Q: The target is a bacterial DUF3597 domain-containing protein: MSIFGKIKDAIFGKKAEAKTVPTTPTPSTAPSGGAGWGSAAHKQGMSEVDVEQRLDGMEGADRLNWRTSIVDLMKLIGVDSSYENRKELATELGRSDYSGSAEDNIWLHKQTMKELAKNGGKVPSSFLD

The starting binder is a nanobody, numbered sequentially along its chain: EVQLLESGGGEVQPGGSLRLSCAASGFTFSDSIMSWYRQAPGKQREWVSVIYPSGTTIYAESVKGRFTISRDNAKNTLYLQMSSLRAEDTAVYYCARLNDYDGSLTISSWGQGTLVTVKP

Modelled complex:
């Protein structure tokens, strides 16, 4: 499994871990109308994954600077944040010259957020700029 | 001995502007990651913005487009230009120095704070 795949699974949840809520599900099988931009890209009966809300709800989110640091993001979600894994992640995202510098880590964090958005994640627009 | 001294706080009307300054000493300012945090009464500390030695800046979503972080390495001074201020911006604002431990960011020093009050 790719490093990005591990990150996506940790944030979005695997299908085997996406159990139904323990309470009766609300009758929101369709979001209101689904007209406009929400009806073209959504999976059946599920909205986009709000990455910020998911990360803020995780244990340790108040202690890890996941908004600014790829290392802290990976620590928060339980994915090994070593240099070797960050280098492999950078390769997966199209960069072969990753050196582990602060600027490389800023790039890596931003590219990871962009890739999450391509894979059904809703990310704050500040990460996409 | 590291010292961070914030100034520029005060009272301002909603929609107003204020510029905060942070005078730094006791470390190599130009090589440091610097940040602003704030704490409203009865709430936990909230990250506001960060600036890297390269000049790269990142903002919390709640302040993006309204606040601008900057630094003057010749004066060892960090700035936060705040505009379009709202009541929810009322807080004590803290200047902070961050350390990068293998990509993990931790606060190594911070100042005593300067109070910003946005009066309705």
């Amino acid at each position: 499994m790719s490093i990005f795949g591990k990150i996506k699974d940790a944030i979005f949840g695997k299908k085997a871990e996406a159990k139904t809520v323990p309470t009766t599900p609300t009758p929101s099988t369709a979001p209101s109308g689904g007209a406009g931009w929400g009806s073209a890209a959504h999976k059946q009966g599920m909205s986009e994954v709000d990455v910020e809300q998911r990360l803020d709800g995780m244990e340790g989110a108040d202690r890890l600077n996941w908004r600014t640091s790829i290392v802290d993001l990976m620590k928060l979600i339980g994915v090994d944040s070593s240099y070797e894994n960050r280098k492999e992640l950078a390769t997966e995202l199209g960069r072969s010259d990753y050196s582990g510098s602060a600027e490389d880590n800023i790039w890596l964090h931003k590219q990871t957020m962009k890739e999450l958005a391509k894979n059904g994640g809703k990310v704050p627009s500040s990460f996409l700029d | 001995e590291v010292q961070l001294l914030e100034s520029g706080g005060g009272e301002v009307q909603p929609g107003g502007s204020l510029r905060l300054s942070c005078a730094a000493s006791g470390f190599t300012f130009s090589d440091s990651i610097m940040s602003w945090y704030r704490q409203a009464p009865g709430k936990q500390r909230e990250w506001v913005s960060v600036i890297y030695p390269s000049g790269t800046t990142i903002y919390a979503e709640s302040v993006k487009g309204r606040f601008t972080i900057s630094r003057d390495n010749a004066k060892n001074t960090l700035y936060l230009q705040m505009s379009s201020l709202r009541a929810e911006d009322t807080a004590v604002y803290y200047c902070a120095r961050l350390n990068d431990y293998d990509g993990s960011l931790t606060i190594s020093s911070w100042g005593q704070g300067t109070l910003v009050t946005v009066k309705p």

A: All structures and binding effects discussed here are predicted by computation rather than measured.

Q: Does p.Ile58Val + p.Leu105Val make the nanobody a weaker binder?

A: Yes, it is predicted to be weaker. Binder Ile58, in CDR2, has no steady contact with the target. Leu105, in CDR3, rests against target Ser69 and hydrogen-bonds through its backbone to target Asn65 and Asp72. With both shortened to valine, no reliable binding arrangement emerges. Valine branches close to the backbone and may fit poorly at 105, but either edit could be responsible. The starting design remains the incumbent, the best so far, on which the next step builds.

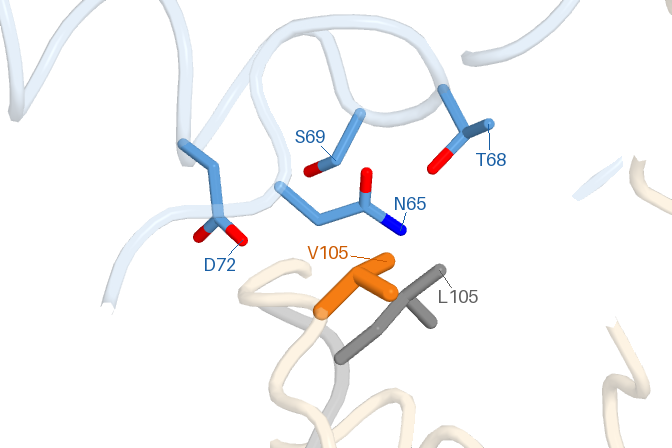
The p.Leu105Val edit, with the old side chain gray, the new one orange, and target Asn65, Thr68, Ser69 and Asp72 blue. Only one of the repeated predictions is pictured each time, with dashes for its possible hydrogen bonds; a bond that most other predictions lack is treated as absent in the text.

Q: Does p.Tyr52His + p.Ile58Leu weaken or strengthen the grip on the target?

A: It strengthens the predicted grip greatly. In CDR2, His52 keeps the tyrosine's contact with target Ile106 but loses target Ala102, while Leu58 now sits against target Ser126 and Phe127. Elsewhere, binder Val50 meets target Thr68, the backbone of binder Tyr59 hydrogen-bonds to target Ser126, and binder Glu61 bonds to the backbone of target Ser125. Leucine's shape may suit the phenylalanine ring better, although this step cannot separate the edits. Both are carried forward.

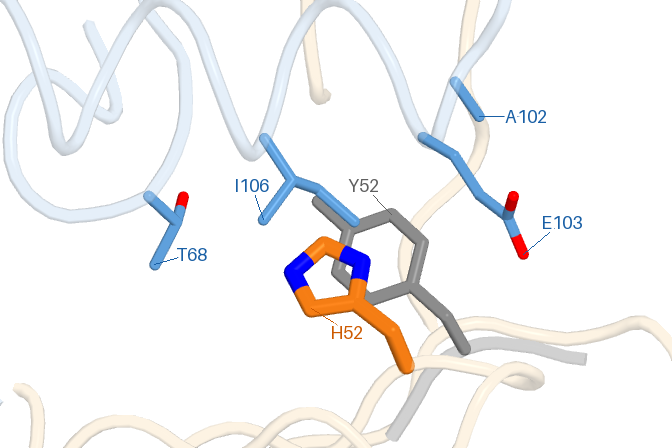
The p.Tyr52His edit beside target Thr68, Ala102, Glu103 and Ile106.

Q: How would you describe the impact of p.His52Gln + p.Thr56Asp on binding?

A: Strongly negative, the prediction says. In the incumbent's CDR2, His52 lies against target Ile106, and Thr56 only grazes target Ile106 and Lys110. The variant cannot be placed on the target with confidence. Losing the flat ring, or putting a short, charged side chain near hydrophobic Ile106, could be the cost. Neither edit is kept.

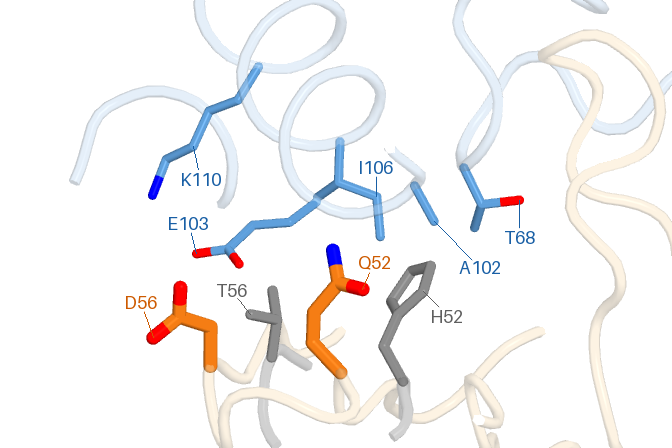
The p.His52Gln + p.Thr56Asp edits with target Thr68, Ala102, Glu103, Ile106 and Lys110.

Q: Classify binding after p.Leu58Pro as increased, decreased or unchanged.

A: Decreased, by a large predicted margin. Binder Leu58 leans on target Ser126 and Phe127, whereas the proline variant has no dependable docking position. Proline reaches less far, restricts the backbone and lacks an amide hydrogen, so it may both remove that packing and distort CDR2. Leucine stays.

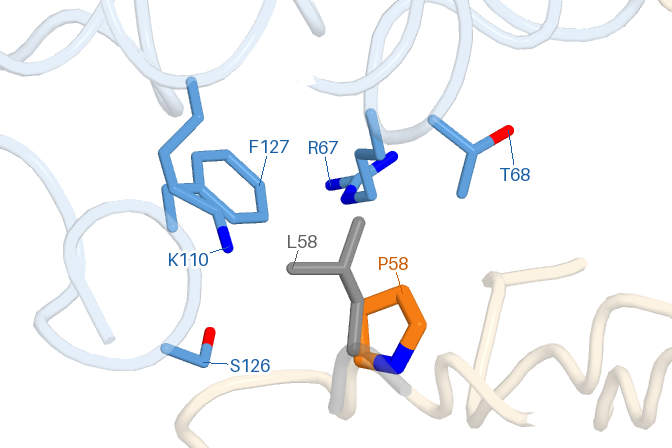
The p.Leu58Pro edit near target Arg67, Thr68, Lys110, Ser126 and Phe127.

Q: Would p.His52Leu + p.Ser104Lys leave the nanobody binding any differently from the incumbent?

A: Yes, it is expected to bind far more weakly. Binder His52 contacts target Ile106, and Ser104, in CDR3, hydrogen-bonds to target Asp72. After the edits, the arrangement of the complex is uncertain. Lysine might seem a good partner for aspartate, but it is much longer than serine and could be repelled by nearby target Lys75. The leucine may also contribute, and the incumbent stands.

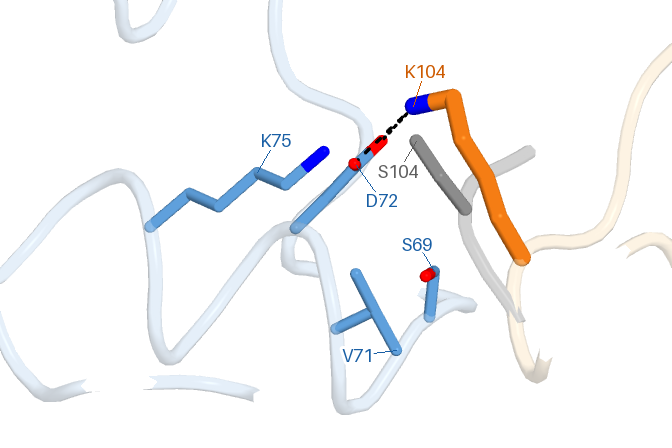
The p.Ser104Lys edit with target Ser69, Val71, Asp72 and Lys75.

Q: What does p.Leu105Gly do to binding?

A: It sharply weakens predicted binding. Binder Leu105 covers target Thr68 and Ser69 while its backbone bonds to target Asn65 and Asp72. Glycine could in principle make those backbone bonds, yet no convincing complex results. The leucine side chain probably helps hold the loop in position as well as supplying packing. The edit is dropped.

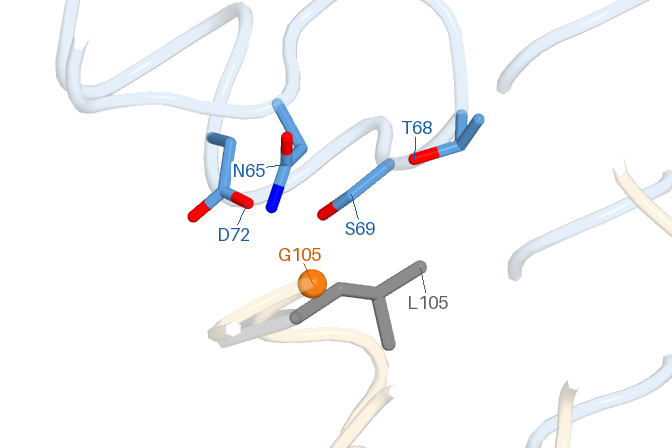
The p.Leu105Gly variant laid onto the incumbent's pose, with target Asn65, Thr68, Ser69 and Asp72.

Q: Does p.Leu58Ile + p.Asp100Ala make this a weaker binder?

A: Yes, much weaker in the prediction. Binder Leu58 fits against target Ser126 and Phe127, while Asp100, in CDR3, only brushes target Ala102. The variant's contacts cannot be read reliably. Isoleucine is the same size as leucine but branches earlier, which may spoil the fit, though losing the aspartate could also affect CDR3. The incumbent is unchanged.

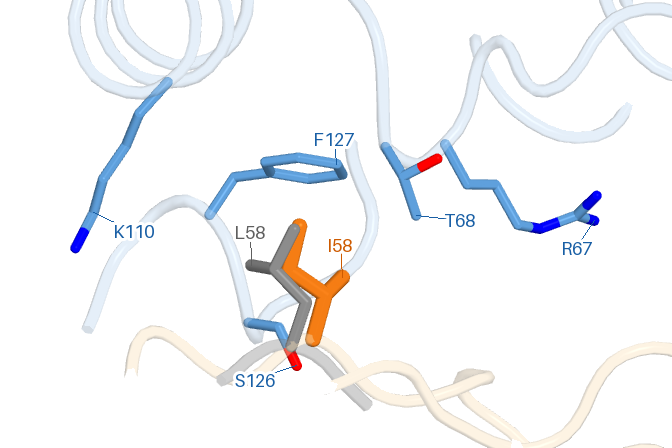
The p.Leu58Ile edit among target Arg67, Thr68, Lys110, Ser126 and Phe127.

Q: Does p.Gly103Phe loosen or tighten the grip?

A: It loosens the modelled grip considerably. Binder Gly103, in CDR3, makes a backbone hydrogen bond to target Ser69, and with phenylalanine there is no trustworthy placement. Glycine permits close approach and unusual backbone angles, either of which a bulky ring could prevent. Glycine is retained.

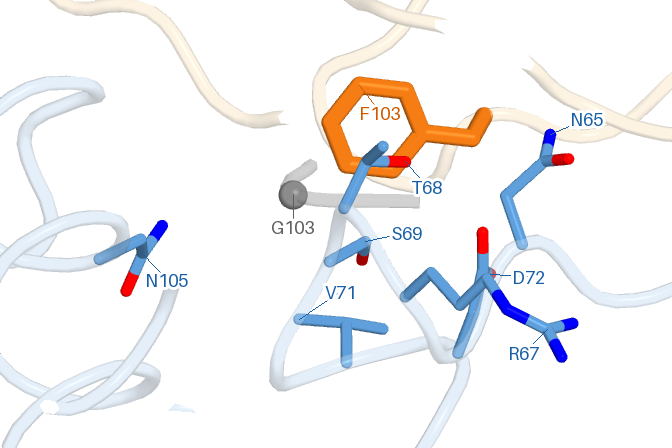
The p.Gly103Phe variant overlaid on the incumbent's pose, with target residues including Asn65, Thr68, Ser69 and Asp72.

Q: How would you describe the impact of p.Thr56Glu + p.Leu98Tyr?

A: Positive, according to the prediction. Where binder Thr56 hardly reaches the target, Glu56 lies along target Ile106 and forms a salt bridge with target Lys110. Glutamate's length seems to allow both hydrophobic contact and charge pairing. In CDR3, Leu98 only skims target Thr68, whereas the larger Tyr98 settles against target Asn65. Binder Ser104 also gains a hydrogen bond to target Lys75, while framework Trp47 loses its packing against target Thr68. Neither edit can be credited alone, and both enter the new incumbent.

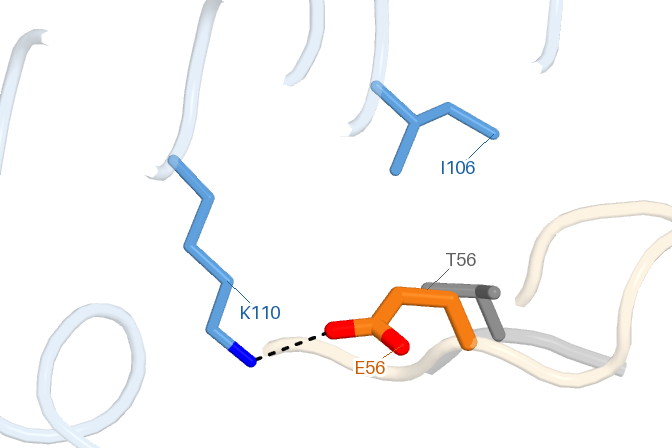
The p.Thr56Glu edit beside target Ile106 and Lys110.

Q: Classify binding after p.His52Tyr as increased, decreased or unchanged.

A: Increased, as computed. Binder Tyr52 keeps the histidine's contact with target Ile106 and adds a hydrogen bond to the backbone of target Thr68, plausibly because its hydroxyl reaches farther. Binder Trp47 regains target Thr68, although binder Ser104 loses its bond to target Lys75 and binder Leu105 stops packing against target Asn65. Tyrosine, the starting residue, is carried forward. Its advantage here suggests that the earlier gain from p.Tyr52His + p.Ile58Leu owes more to the leucine.

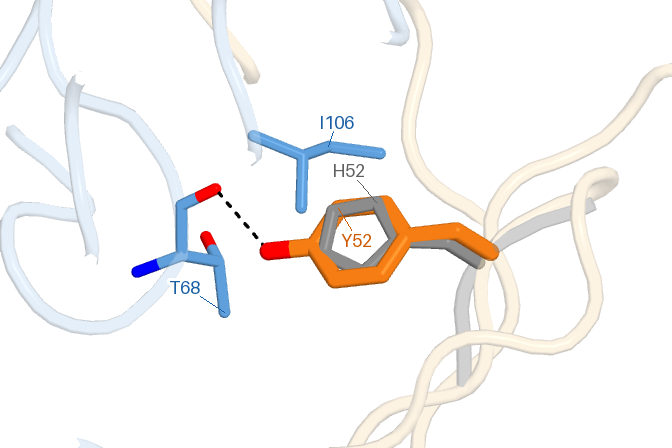
The p.His52Tyr edit with target Thr68 and Ile106.

Q: Would p.Leu105Gln leave the nanobody binding any differently from the incumbent?

A: Yes, it is predicted to bind far more weakly. Binder Gln105 preserves the backbone bonds to target Asn65 and Asp72 and the packing against target Thr68 and Ser69, and even adds hydrogen bonds to Thr68. The contacts therefore do not explain the loss. One possibility is that stripping water from the polar amide costs more than the new bonds repay. Leucine stays.

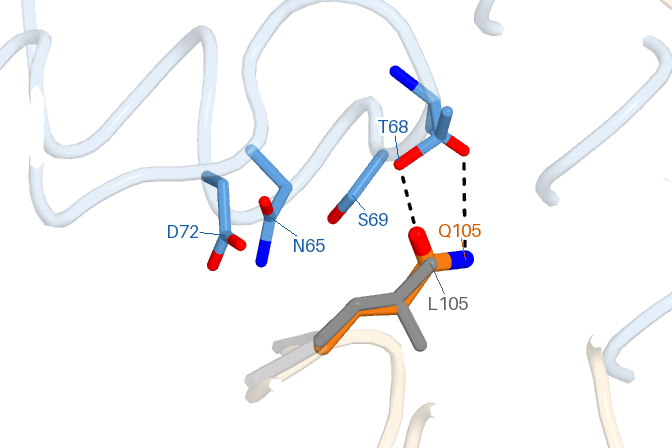
The p.Leu105Gln edit near target Asn65, Thr68, Ser69 and Asp72.

Q: What does p.Leu58Tyr + p.Thr106Gln do to binding?

A: It greatly weakens computed binding. Binder Leu58 now nestles among target Lys110, Ser126 and Phe127, while Thr106, in CDR3, has only a glancing contact with target Asn65. No well-defined complex is found for the variant. Tyrosine may be too large for the space leucine fills, but the glutamine's share is unknown. Both edits are dropped.

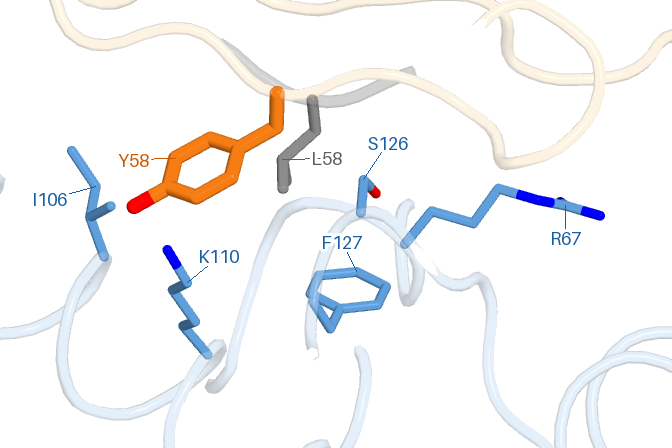
The p.Leu58Tyr edit with target Arg67, Ile106, Lys110, Ser126 and Phe127.

Q: Does p.Leu58Ile + p.Thr106Ser make this a weaker binder?

A: Yes, it is expected to be much weaker. Both edits are conservative, yet they leave the binder without a reliable placement. Binder Thr106 scarcely meets target Asn65, whereas binder Leu58 engages target Lys110, Ser126 and Phe127. Isoleucine at 58 now accompanies a large loss with two different partner edits, which points to side-chain shape without isolating it. The incumbent holds.

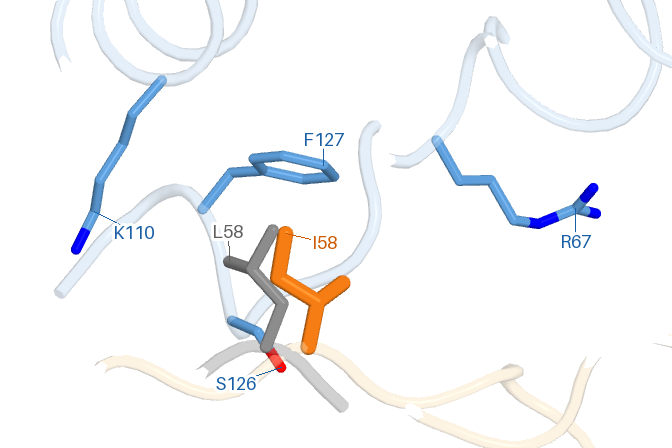
The p.Leu58Ile edit beside target Arg67, Lys110, Ser126 and Phe127.

Q: Does p.Glu56Ser + p.Leu105Gln weaken or strengthen the grip?

A: It weakens the predicted grip severely. Binder Ser56 lacks glutamate's salt bridge to target Lys110 and only grazes target Glu103 and Ile106. Binder Gln105 still touches target Ser69, but leucine's packing against target Thr68 and its backbone bonds to target Asn65 and Asp72 are gone. Both loops lose contacts, so both edits may contribute, though p.Leu105Gln alone already brings a large loss. Neither is kept.

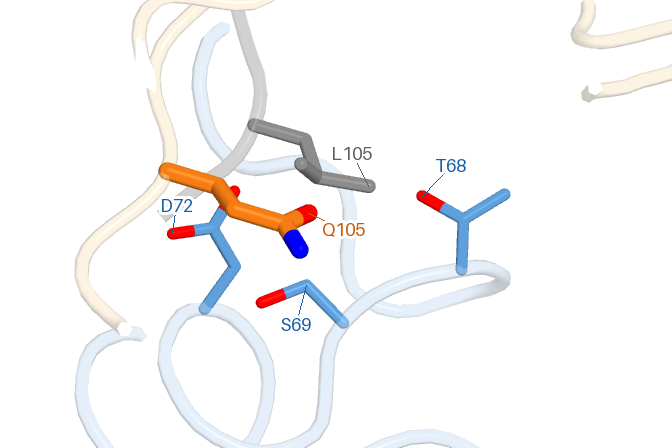
The p.Leu105Gln edit with target Thr68, Ser69 and Asp72.

Q: How would you describe the impact of p.Leu58Asp + p.Asp102Asn?

A: Strongly negative, as modelled. Binder Leu58 is seated against target Lys110, Ser126 and Phe127. Asp102, in CDR3, forms a salt bridge with target Arg86 in the starting design, but only brushes target Val71 and Arg86 in the incumbent. The variant's position on the target is unresolved. A charge beside the phenylalanine ring is probably a poor substitute for leucine, even with a lysine nearby, although neutralizing Asp102 could matter too. The incumbent remains.

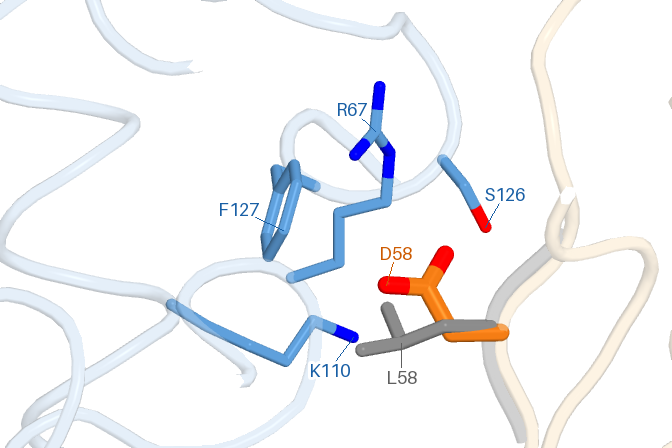
The p.Leu58Asp edit, with the variant laid onto the incumbent's pose, near target Arg67, Lys110, Ser126 and Phe127.

Q: Classify binding after p.Thr57His as increased, decreased or unchanged.

A: Essentially unchanged in the prediction. Binder Thr57, in CDR2, makes only faint contact with target Ser126, and His57 is similarly marginal against target Lys110 and Ser126. Neither side chain appears to carry much of the interface. The incumbent keeps threonine.

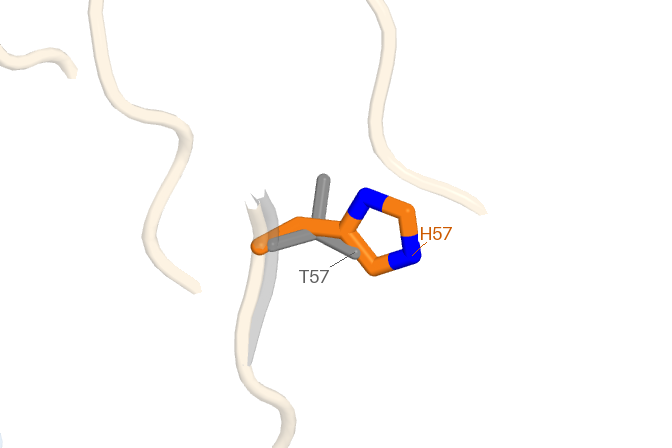
The p.Thr57His edit, with no target residue close enough to be drawn.

Q: Which design ranks best overall?

A: The one carrying p.Thr56Glu + p.Ile58Leu + p.Leu98Tyr relative to the start. It is predicted to bind far better than the starting design, with a confidently modelled interface. Its sequence is: EVQLLESGGGEVQPGGSLRLSCAASGFTFSDSIMSWYRQAPGKQREWVSVIYPSGETLYAESVKGRFTISRDNAKNTLYLQMSSLRAEDTAVYYCARYNDYDGSLTISSWGQGTLVTVKP

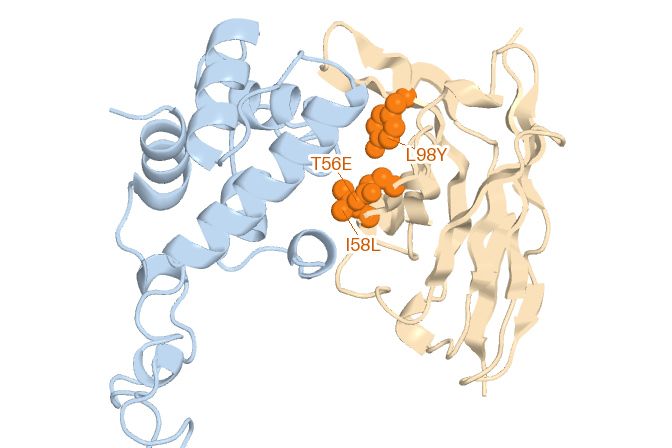
The whole final complex, with the target pale blue, the binder pale orange and the side chains that differ from the start as orange spheres.

Q: What does this target want from a binder?

A: In CDR2, the predictions favor leucine at 58 against target Lys110, Ser126 and Phe127, and tyrosine at 52 spanning target Ile106 and the Thr68 backbone. They also favor, as a pair, a long acidic side chain at binder 56 reaching target Lys110 and tyrosine at binder 98 against target Asn65 and Thr68.

Further along CDR3, they favor glycine at 103, a small hydrogen-bonding serine at 104 and hydrophobic leucine at 105, together engaging target Asn65, Thr68, Ser69 and Asp72. The binder's framework contributes too, with Trp47 against target Arg67 and Thr68, and Lys64 pairing with target Asp129.

The predictions argue against bulk at binder 103, glycine or polar glutamine at 105, and proline at 58. Other replacements for Leu58, and lysine at 104, also fare poorly, though only in combined edits. An acid at 56 is no guarantee, since the step containing the shorter aspartate loses heavily. Overall, they favor closely fitting side chains around backbone hydrogen bonds, and extra polar contacts need not make up for a lost leucine.